# A minibinder on the strands of an ABC transporter substrate-binding protein

An exposed leucine lies on a strand of the target, an ABC transporter substrate-binding protein from Hyphomicrobiales. With neighbouring valine and isoleucine side chains, it forms a hydrophobic patch bordered by charged residues, against which a 67-residue minibinder sets its own strands and a loop. All structures and outcomes described here are computed, and none has been checked by experiment.

Target sequence: MAIRTNFMLRAGISLLALTFAAPAFAHPHVFAEARLDVNTDGNGNVASLHHVWRFDDLFSSTVLVEFDKNQDLALDQAELDEVASVVHGSLADFNYFQLVTRDGKDVPMQAPERLIADFVDNQLIILFESKPETPLPLTGKIAFGVYDPTFYTAIDFIEDSYMTVNSLPAGCTNSVVRPDPDEAIAQNQQTLTDAFFDDPTGNDMSKIFATRLELTCSKDS

Starting binder: MNFDDRAKVVFPWDDDTKWPVFLNGIPLFLSKDPDDPEARETAIRQLGLTPEELDELYDYLEEKYGR

Modelled complex:
Amino acid sequence: MAIRTNFMLRAGISLLALTFAAPAFAHPHVFAEARLDVNTDGNGNVASLHHVWRFDDLFSSTVLVEFDKNQDLALDQAELDEVASVVHGSLADFNYFQLVTRDGKDVPMQAPERLIADFVDNQLIILFESKPETPLPLTGKIAFGVYDPTFYTAIDFIEDSYMTVNSLPAGCTNSVVRPDPDEAIAQNQQTLTDAFFDDPTGNDMSKIFATRLELTCSKDS
Amino acid sequence: MNFDDRAKVVFPWDDDTKWPVFLNGIPLFLSKDPDDPEARETAIRQLGLTPEELDELYDYLEEKYGR
């Protein structure tokens, strides 16, 4: 039993999987609304991303019951800090569900220094800031999104206005892209092949179906 | 104190008791009650503000994001 403890500790999301005894591939068990705000630094770089996630009532109730040690149906600050710590640790292996690419290549992101958890109207809310590991120039095609590569959590940007960019340079345009599943598969067959070789035990199809904020910026300046 | 570009609420939502604030990248669920002494103490400590700067932050957020 003790050796398996490390495996279960990686499973902040896998602890959630134990709550639902269903075939996982086509059935997300957790639903979250996401909001994403992209900040620029005035020097032609992406400075930071600000994330707000609001989880569905069922998952939120599960978290409340699990962390409510005194059974008064409320989490105190120490319990909220524990929730944030477990979520922070659990998301590290998944890049905190972030999709950040430039010209189709993944952009390395720093681990957030902290996550903040609270409950608002009995729903779990997560706040955090993330930053690129190295300066991310606003050139070419840059994409931002949120997705769970394991398909366990479904992420939804309810409206295009949930994805914003502050101080977009004049050489850039932006749009929110919501992929058509059939078109996404057809256009990404090589990427799907590469994803299989990178993770032969799973298929990271969530990425090509993810809603994205896409910036197209001039490469010539 | 000028809070433009440094303080923001990331999108309105239905909760009328707190703001999800980022100040200089520091996240905090800030109580909308500007007179709550525990919330004020937490905000002063975590955001690195004087009490007077916190009063200014509340005025800024209420003007920009208040209902």

At the start, binder Pro20, Phe22, Pro27 and Phe29 gather around that leucine, target Leu127. At the margins, binder Lys8 and Lys18 form salt bridges with target Asp37 and Asp118, respectively. Every substitution is in the binder, and each variant is built on and compared with the current lead, the best design up to that point.

## The loop and the aromatic side chains

The variant combining p.Trp13Phe and p.Asp14Tyr is predicted to be a far better binder than the starting design. Binder Trp13 rests on target Val52 and Ile125, whereas Phe13 finds no steady partner. Next door, the previously unengaged position 14 now hydrogen-bonds to target Asp118 and lies against Ile125, although binder Lys8 loses its hydrogen bond to target Asn39. Tyrosine plausibly suits this boundary between polar and hydrophobic surface. Both substitutions are carried forward in the current lead.

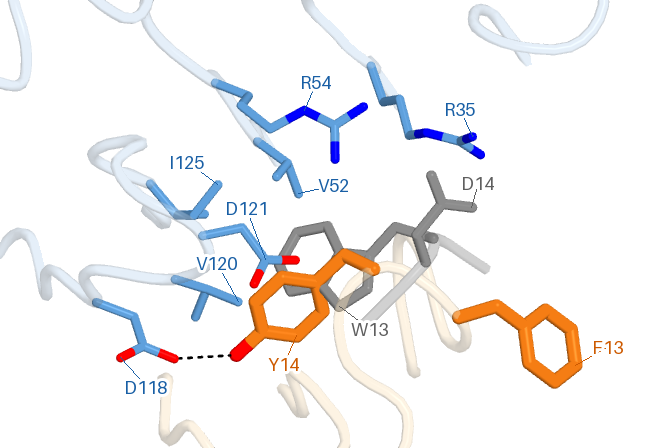
The p.Trp13Phe and p.Asp14Tyr substitutions near target Val52, Asp118 and Ile125, with old side chains gray, new ones orange and target residues blue. Here and below, any dashes link polar atoms that lie close in one sampled model; the text goes by what most predictions agree on, which may be fewer bonds.

In the model, p.Phe29Met greatly destabilizes the complex. The binder's Phe29 ring spreads across target Ile116, Ala117, Asp118, Ile125 and Leu127, and with methionine the binder cannot be placed reliably. A flexible chain seems a poor replacement for the broad ring in this background.

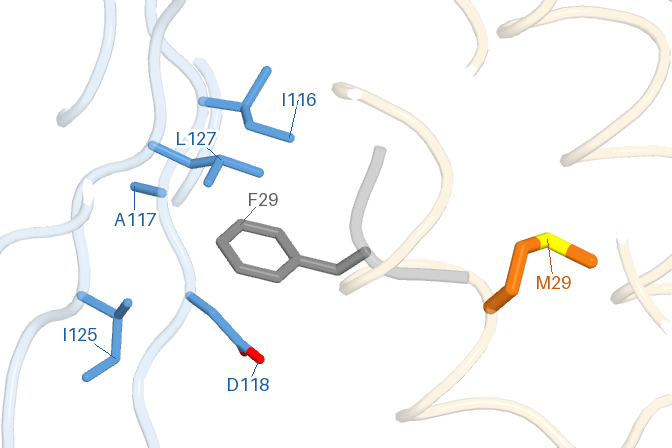
The p.Phe29Met variant laid onto the earlier pose, beside target Ile116, Asp118, Ile125 and Leu127.

Together, p.Phe11Gln and p.Phe22Asn are estimated to diminish binding severely. In the current lead, Phe11 touches target Arg35, Val52 and Arg54, while Phe22 sits against target His50, Leu127, Phe128 and Glu129. The amides yield no dependable binding mode, probably because hydrophobic surface is lost, but the blame cannot be divided between them.

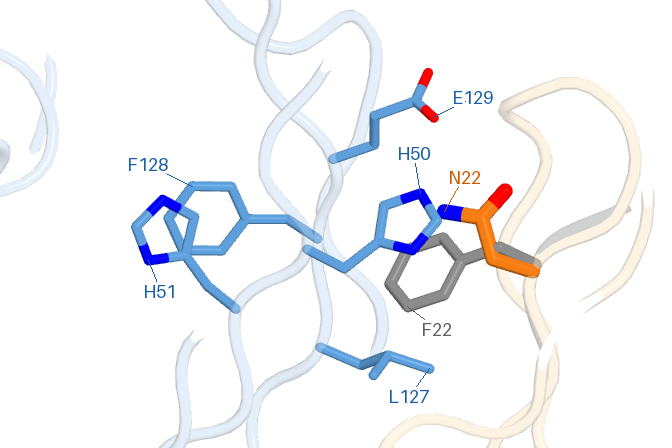
The p.Phe22Asn substitution superposed on the earlier pose, near target His50, Leu127, Phe128 and Glu129.

The predicted affinity of the p.Asp14 revertant, p.Tyr14Asp, comes out far behind the current lead. The hydrogen bond to target Asp118 and the packing on Ile125 disappear, and the aspartate only grazes target Arg54 and Asp121. Binder Lys8 gains a salt bridge to target Asp37 and binder Phe13 reaches target Arg54, without making up the loss. This isolates Tyr14 as valuable in this background, and it stays.

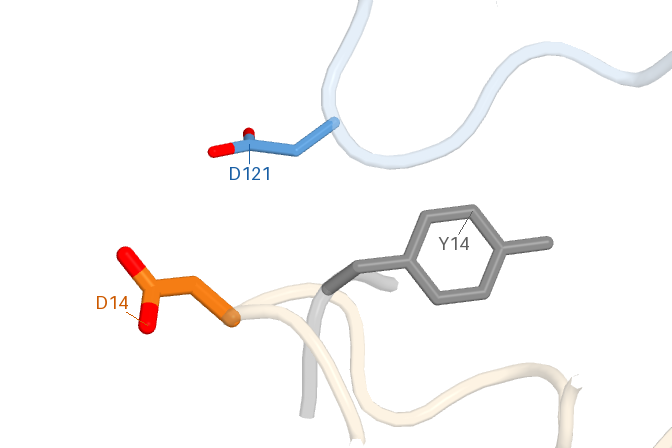
The p.Tyr14Asp substitution near target Asp121, with the old binder laid onto the new pose.

For the binder carrying p.Tyr14Asp, p.Lys18Tyr and p.Phe29Met, modelled association is favored over the current lead. Binder position 18 trades its salt bridge with target Asp118 for packing on Val120. Binder Met29 keeps target Asp118, Ile125 and Leu127 but releases Ile116 and Ala117, and binder Asp14 has no lasting contact. Meanwhile, binder Asp15 leaves target Val120 and Asp118 and lies near another like charge, target Asp121.

Two of these substitutions are strongly unfavorable alone, so context matters. Tyr18 may supply a hydrophobic foothold that lets the binder settle differently, though it is never introduced by itself. All three pass into the current lead.

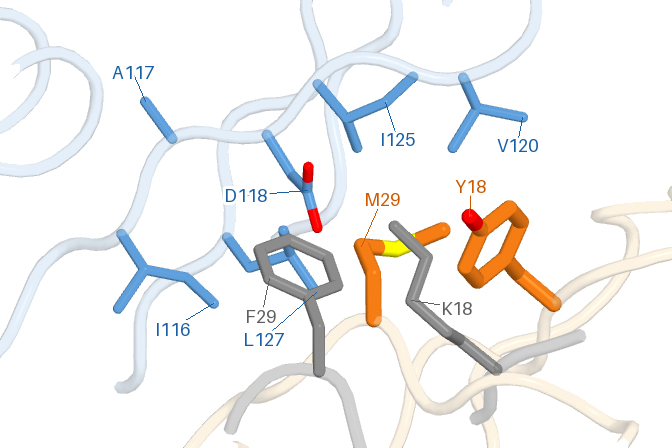
The p.Phe29Met and p.Lys18Tyr substitutions with target Ile116, Asp118, Val120, Ile125 and Leu127.

## The third strand and the helix

The variant with p.Gly25Arg, p.Leu28Phe and p.Met29Val is computed to be a far worse binder than the current lead. Binder Gly25 and Leu28 only skim the target, whereas Met29 lies on its hydrophobic patch. No convincing complex emerges. Valine may be too short, or the loop may need glycine's backbone freedom, but these possibilities remain entangled.

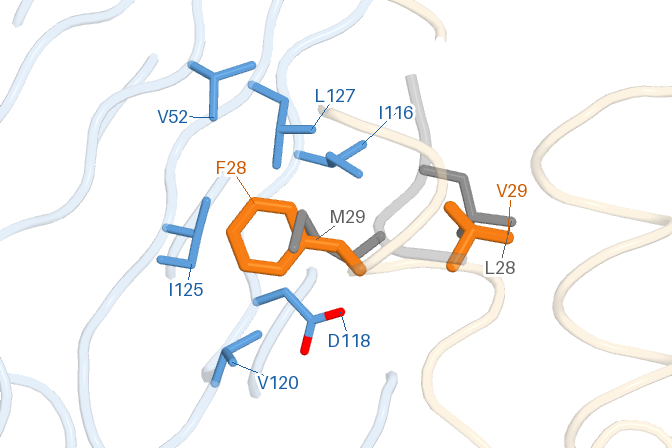
The p.Leu28Phe and p.Met29Val substitutions overlaid on the earlier pose, facing target Ile116, Asp118, Ile125 and Leu127.

The expected effect of p.Thr42His is to destabilize the complex. On the binder's helix, Thr42 hardly reaches target Gln77, while histidine both packs against it and forms a hydrogen bond. The added contacts do not explain the loss, and threonine is retained.

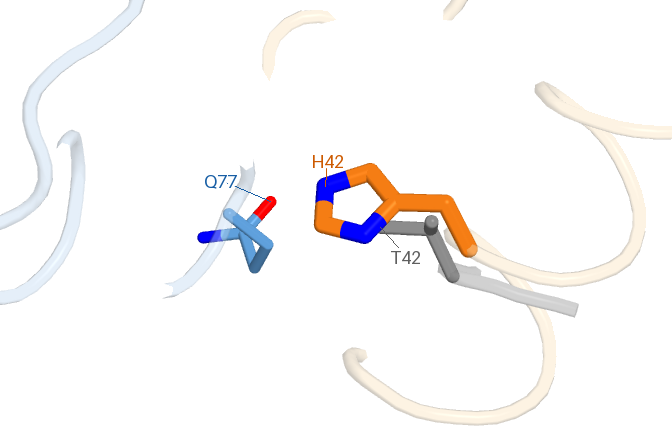
The p.Thr42His substitution beside target Gln77.

## Around target His50, Val52 and Arg35

The model estimates that p.Val10Ile diminishes binding. Binder Val10 fits against target Arg35, Asp37 and Val52, and isoleucine keeps these partners while adding His50. The extra carbon may crowd a site that valine already fills.

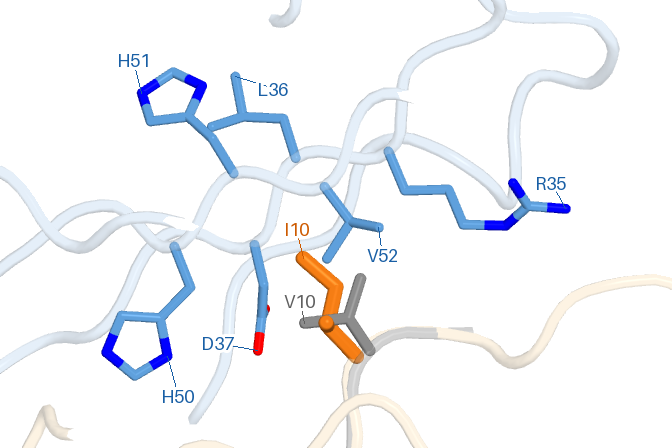
The p.Val10Ile substitution among target Arg35, Asp37, His50 and Val52.

With p.Phe22Arg, computed affinity falls far behind the current lead. Binder Phe22 now nests against target His50, Val52, Phe128 and Glu129, and the arginine variant has no trustworthy placement. Although arginine could in principle pair with the glutamate, this site appears to prefer a flat, nonpolar ring.

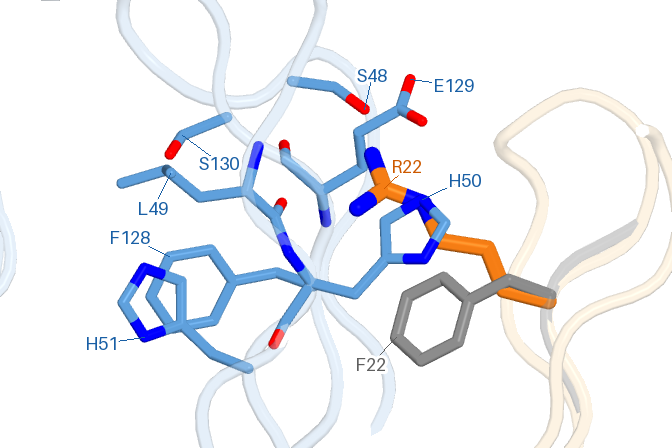
The p.Phe22Arg variant laid onto the earlier pose, near target His50, Phe128 and Glu129.

For the binder with p.Pro12Gln, p.Phe13Tyr and p.Leu28Ile, predicted association is strongly disfavored. Binder Pro12 leans on target Tyr162 and makes a backbone hydrogen bond to Arg35; glutamine keeps neither. Binder Phe13, which in this lead contacts target Arg35, Val52, Arg54 and Ile125, retains only Arg54 as tyrosine. Binder position 28 remains peripheral. The loop's loosened hold is the likely cause, though no substitution is isolated.

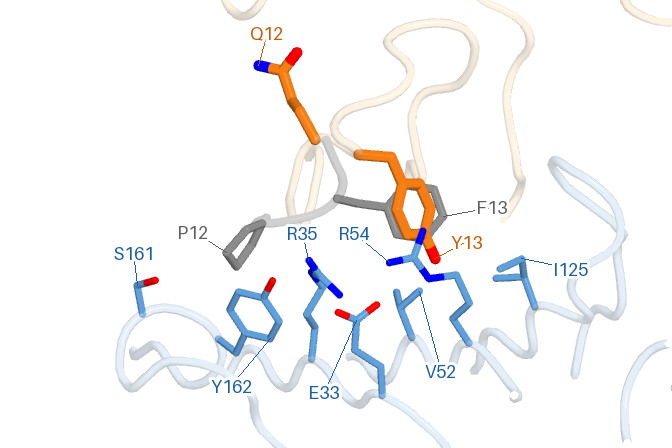
The p.Phe13Tyr and p.Pro12Gln substitutions with target Arg35, Val52, Arg54, Ile125 and Tyr162.

Combining p.Val9Tyr, p.Phe13Ser and p.Asp15Trp gives a much poorer predicted binder than the current lead. Binder Val9 merely brushes target Asp37, and replacing binder Asp15 might relieve repulsion from target Asp121, yet the variant finds no well-defined position. Serine cannot reproduce the packing of Phe13, and the bulky new rings may also interfere.

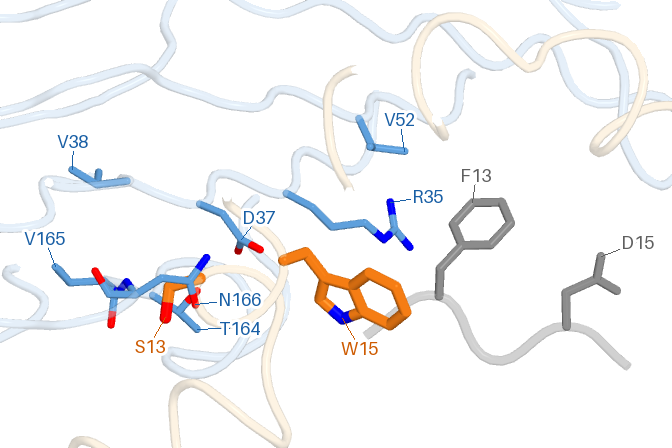
The p.Phe13Ser and p.Asp15Trp substitutions superposed on the earlier pose, with target Arg35, Asp37, Val52 and Asn166.

On its own, p.Phe22Tyr greatly destabilizes the modelled complex. Only a hydroxyl is added to the ring that meets target His50, Val52, Phe128 and Glu129, but the binder's placement becomes uncertain. The site may offer that hydroxyl neither room nor a suitable hydrogen bond, consistent with its rejection of arginine.

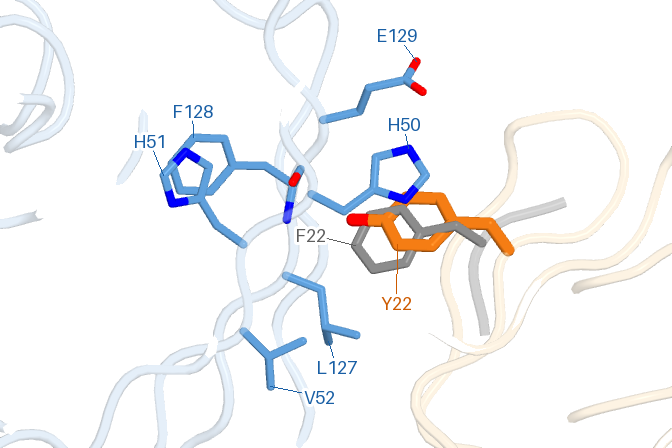
The p.Phe22Tyr substitution beside target His50, Val52, Phe128 and Glu129.

Taken together, p.Phe11Val, p.Phe13His and p.Leu28Pro are estimated to reduce binding sharply. Binder Phe11 is by now marginal to the interface, as is Leu28, while Phe13 is well packed. With no reliable structure for the variant, two explanations stay open: histidine may be too polar for target Val52 and Ile125, and proline may disrupt the binder's third strand.

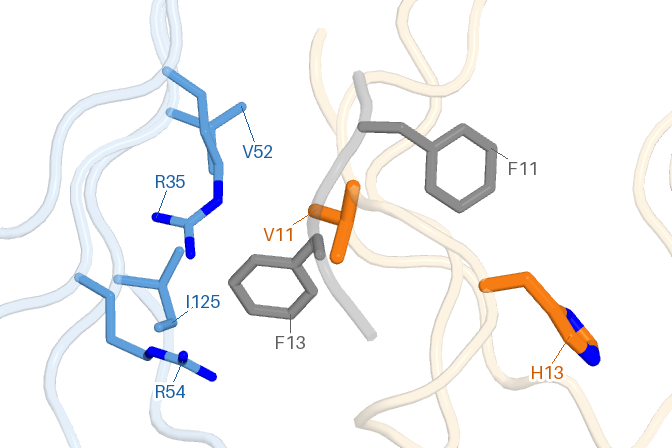
The p.Phe13His and p.Phe11Val substitutions overlaid on the earlier pose, near target Arg35, Val52, Arg54 and Ile125.

## The central patch and its rim

Expected affinity with p.Pro27Tyr, p.Thr42Ser and p.Arg45His trails the current lead by a wide margin. Binder Pro27 sits on target Ile116 and Leu127, whereas binder Thr42 and Arg45 scarcely meet target Gln77. The variant cannot be positioned with confidence. Losing the compact proline is the natural suspect, although the helix substitutions may contribute.

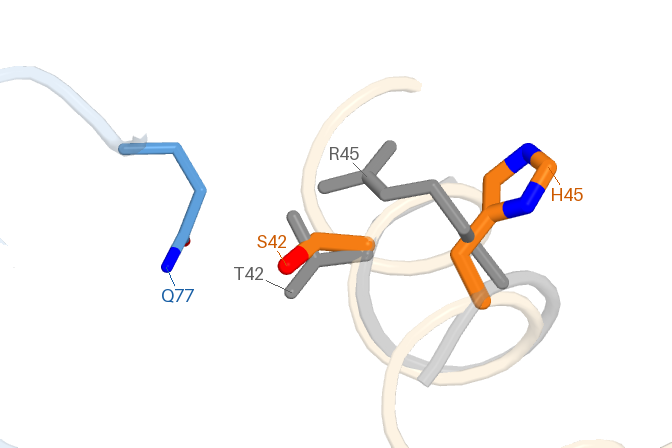
The p.Thr42Ser and p.Arg45His substitutions laid onto the earlier pose, near target Gln77.

For the binder bearing p.Tyr18Phe, p.Phe22Tyr and p.Gly25Ile, computed association is heavily disfavored. In the current lead, Tyr18 covers target Val120, and Gly25 lies at the fringe of the Phe22 site, by target His50 and Glu129. Again no secure arrangement emerges. Tyrosine at binder position 22 is damaging enough alone to account for this, so little can be inferred about the other substitutions.

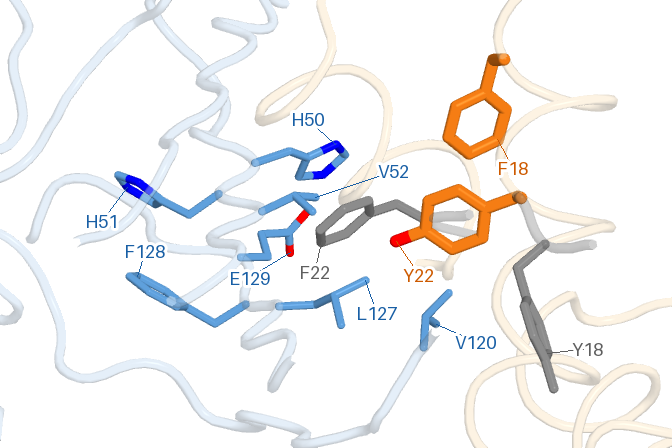
The p.Phe22Tyr and p.Tyr18Phe substitutions superposed on the earlier pose, with target His50, Val52, Val120 and Glu129.

The p.Phe11Glu variant is predicted to be a better binder than the current lead. Old and new side chains alike make only glancing contact with target Asp37 and Ser161, so the contacts do not account for the gain. Glutamate may simply suit a largely exposed loop position better. The substitution is kept.

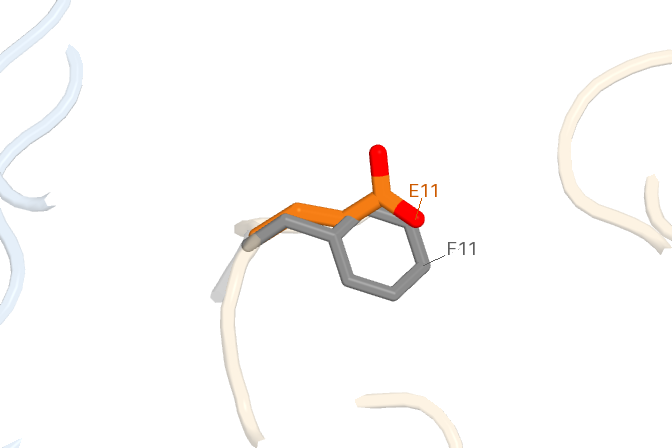
The p.Phe11Glu substitution, with no target residue close enough to be drawn.

## The interface as a whole

The p.Phe11Glu variant is the best design overall, with a confidently modelled interface and far better predicted binding than the start. It also carries p.Trp13Phe, p.Lys18Tyr and p.Phe29Met.

Final binder: MNFDDRAKVVEPFDDDTYWPVFLNGIPLMLSKDPDDPEARETAIRQLGLTPEELDELYDYLEEKYGR

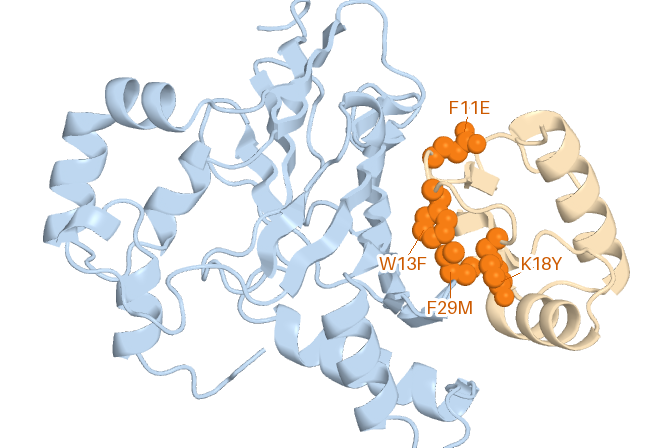
The whole final complex, with the target pale blue, the binder pale orange and side chains that differ from the start as orange spheres.

The predictions favor closely fitted, mostly nonpolar side chains across the target's strands. The clearest preference is phenylalanine at binder position 22, against target His50, Val52, Phe128 and Glu129. In the binder's loop, they favor a small Val10, a rigid Pro12 and an aromatic Phe13 around target Arg35, and in its third strand a compact Pro27 over target Ile116 and Leu127. The evidence for positions 12, 13 and 27 comes only from combined substitutions.

Near target Asp118 and Val120, binder residues are best chosen as a set: Tyr14 and Phe29 are preferred alongside Lys18, but Asp14, Tyr18 and Met29 together are predicted to do better. In that setting, peripheral position 11 favors glutamate over phenylalanine. The predictions argue against tyrosine or arginine at binder position 22, isoleucine at 10 and histidine at 42, even though the latter two add contacts.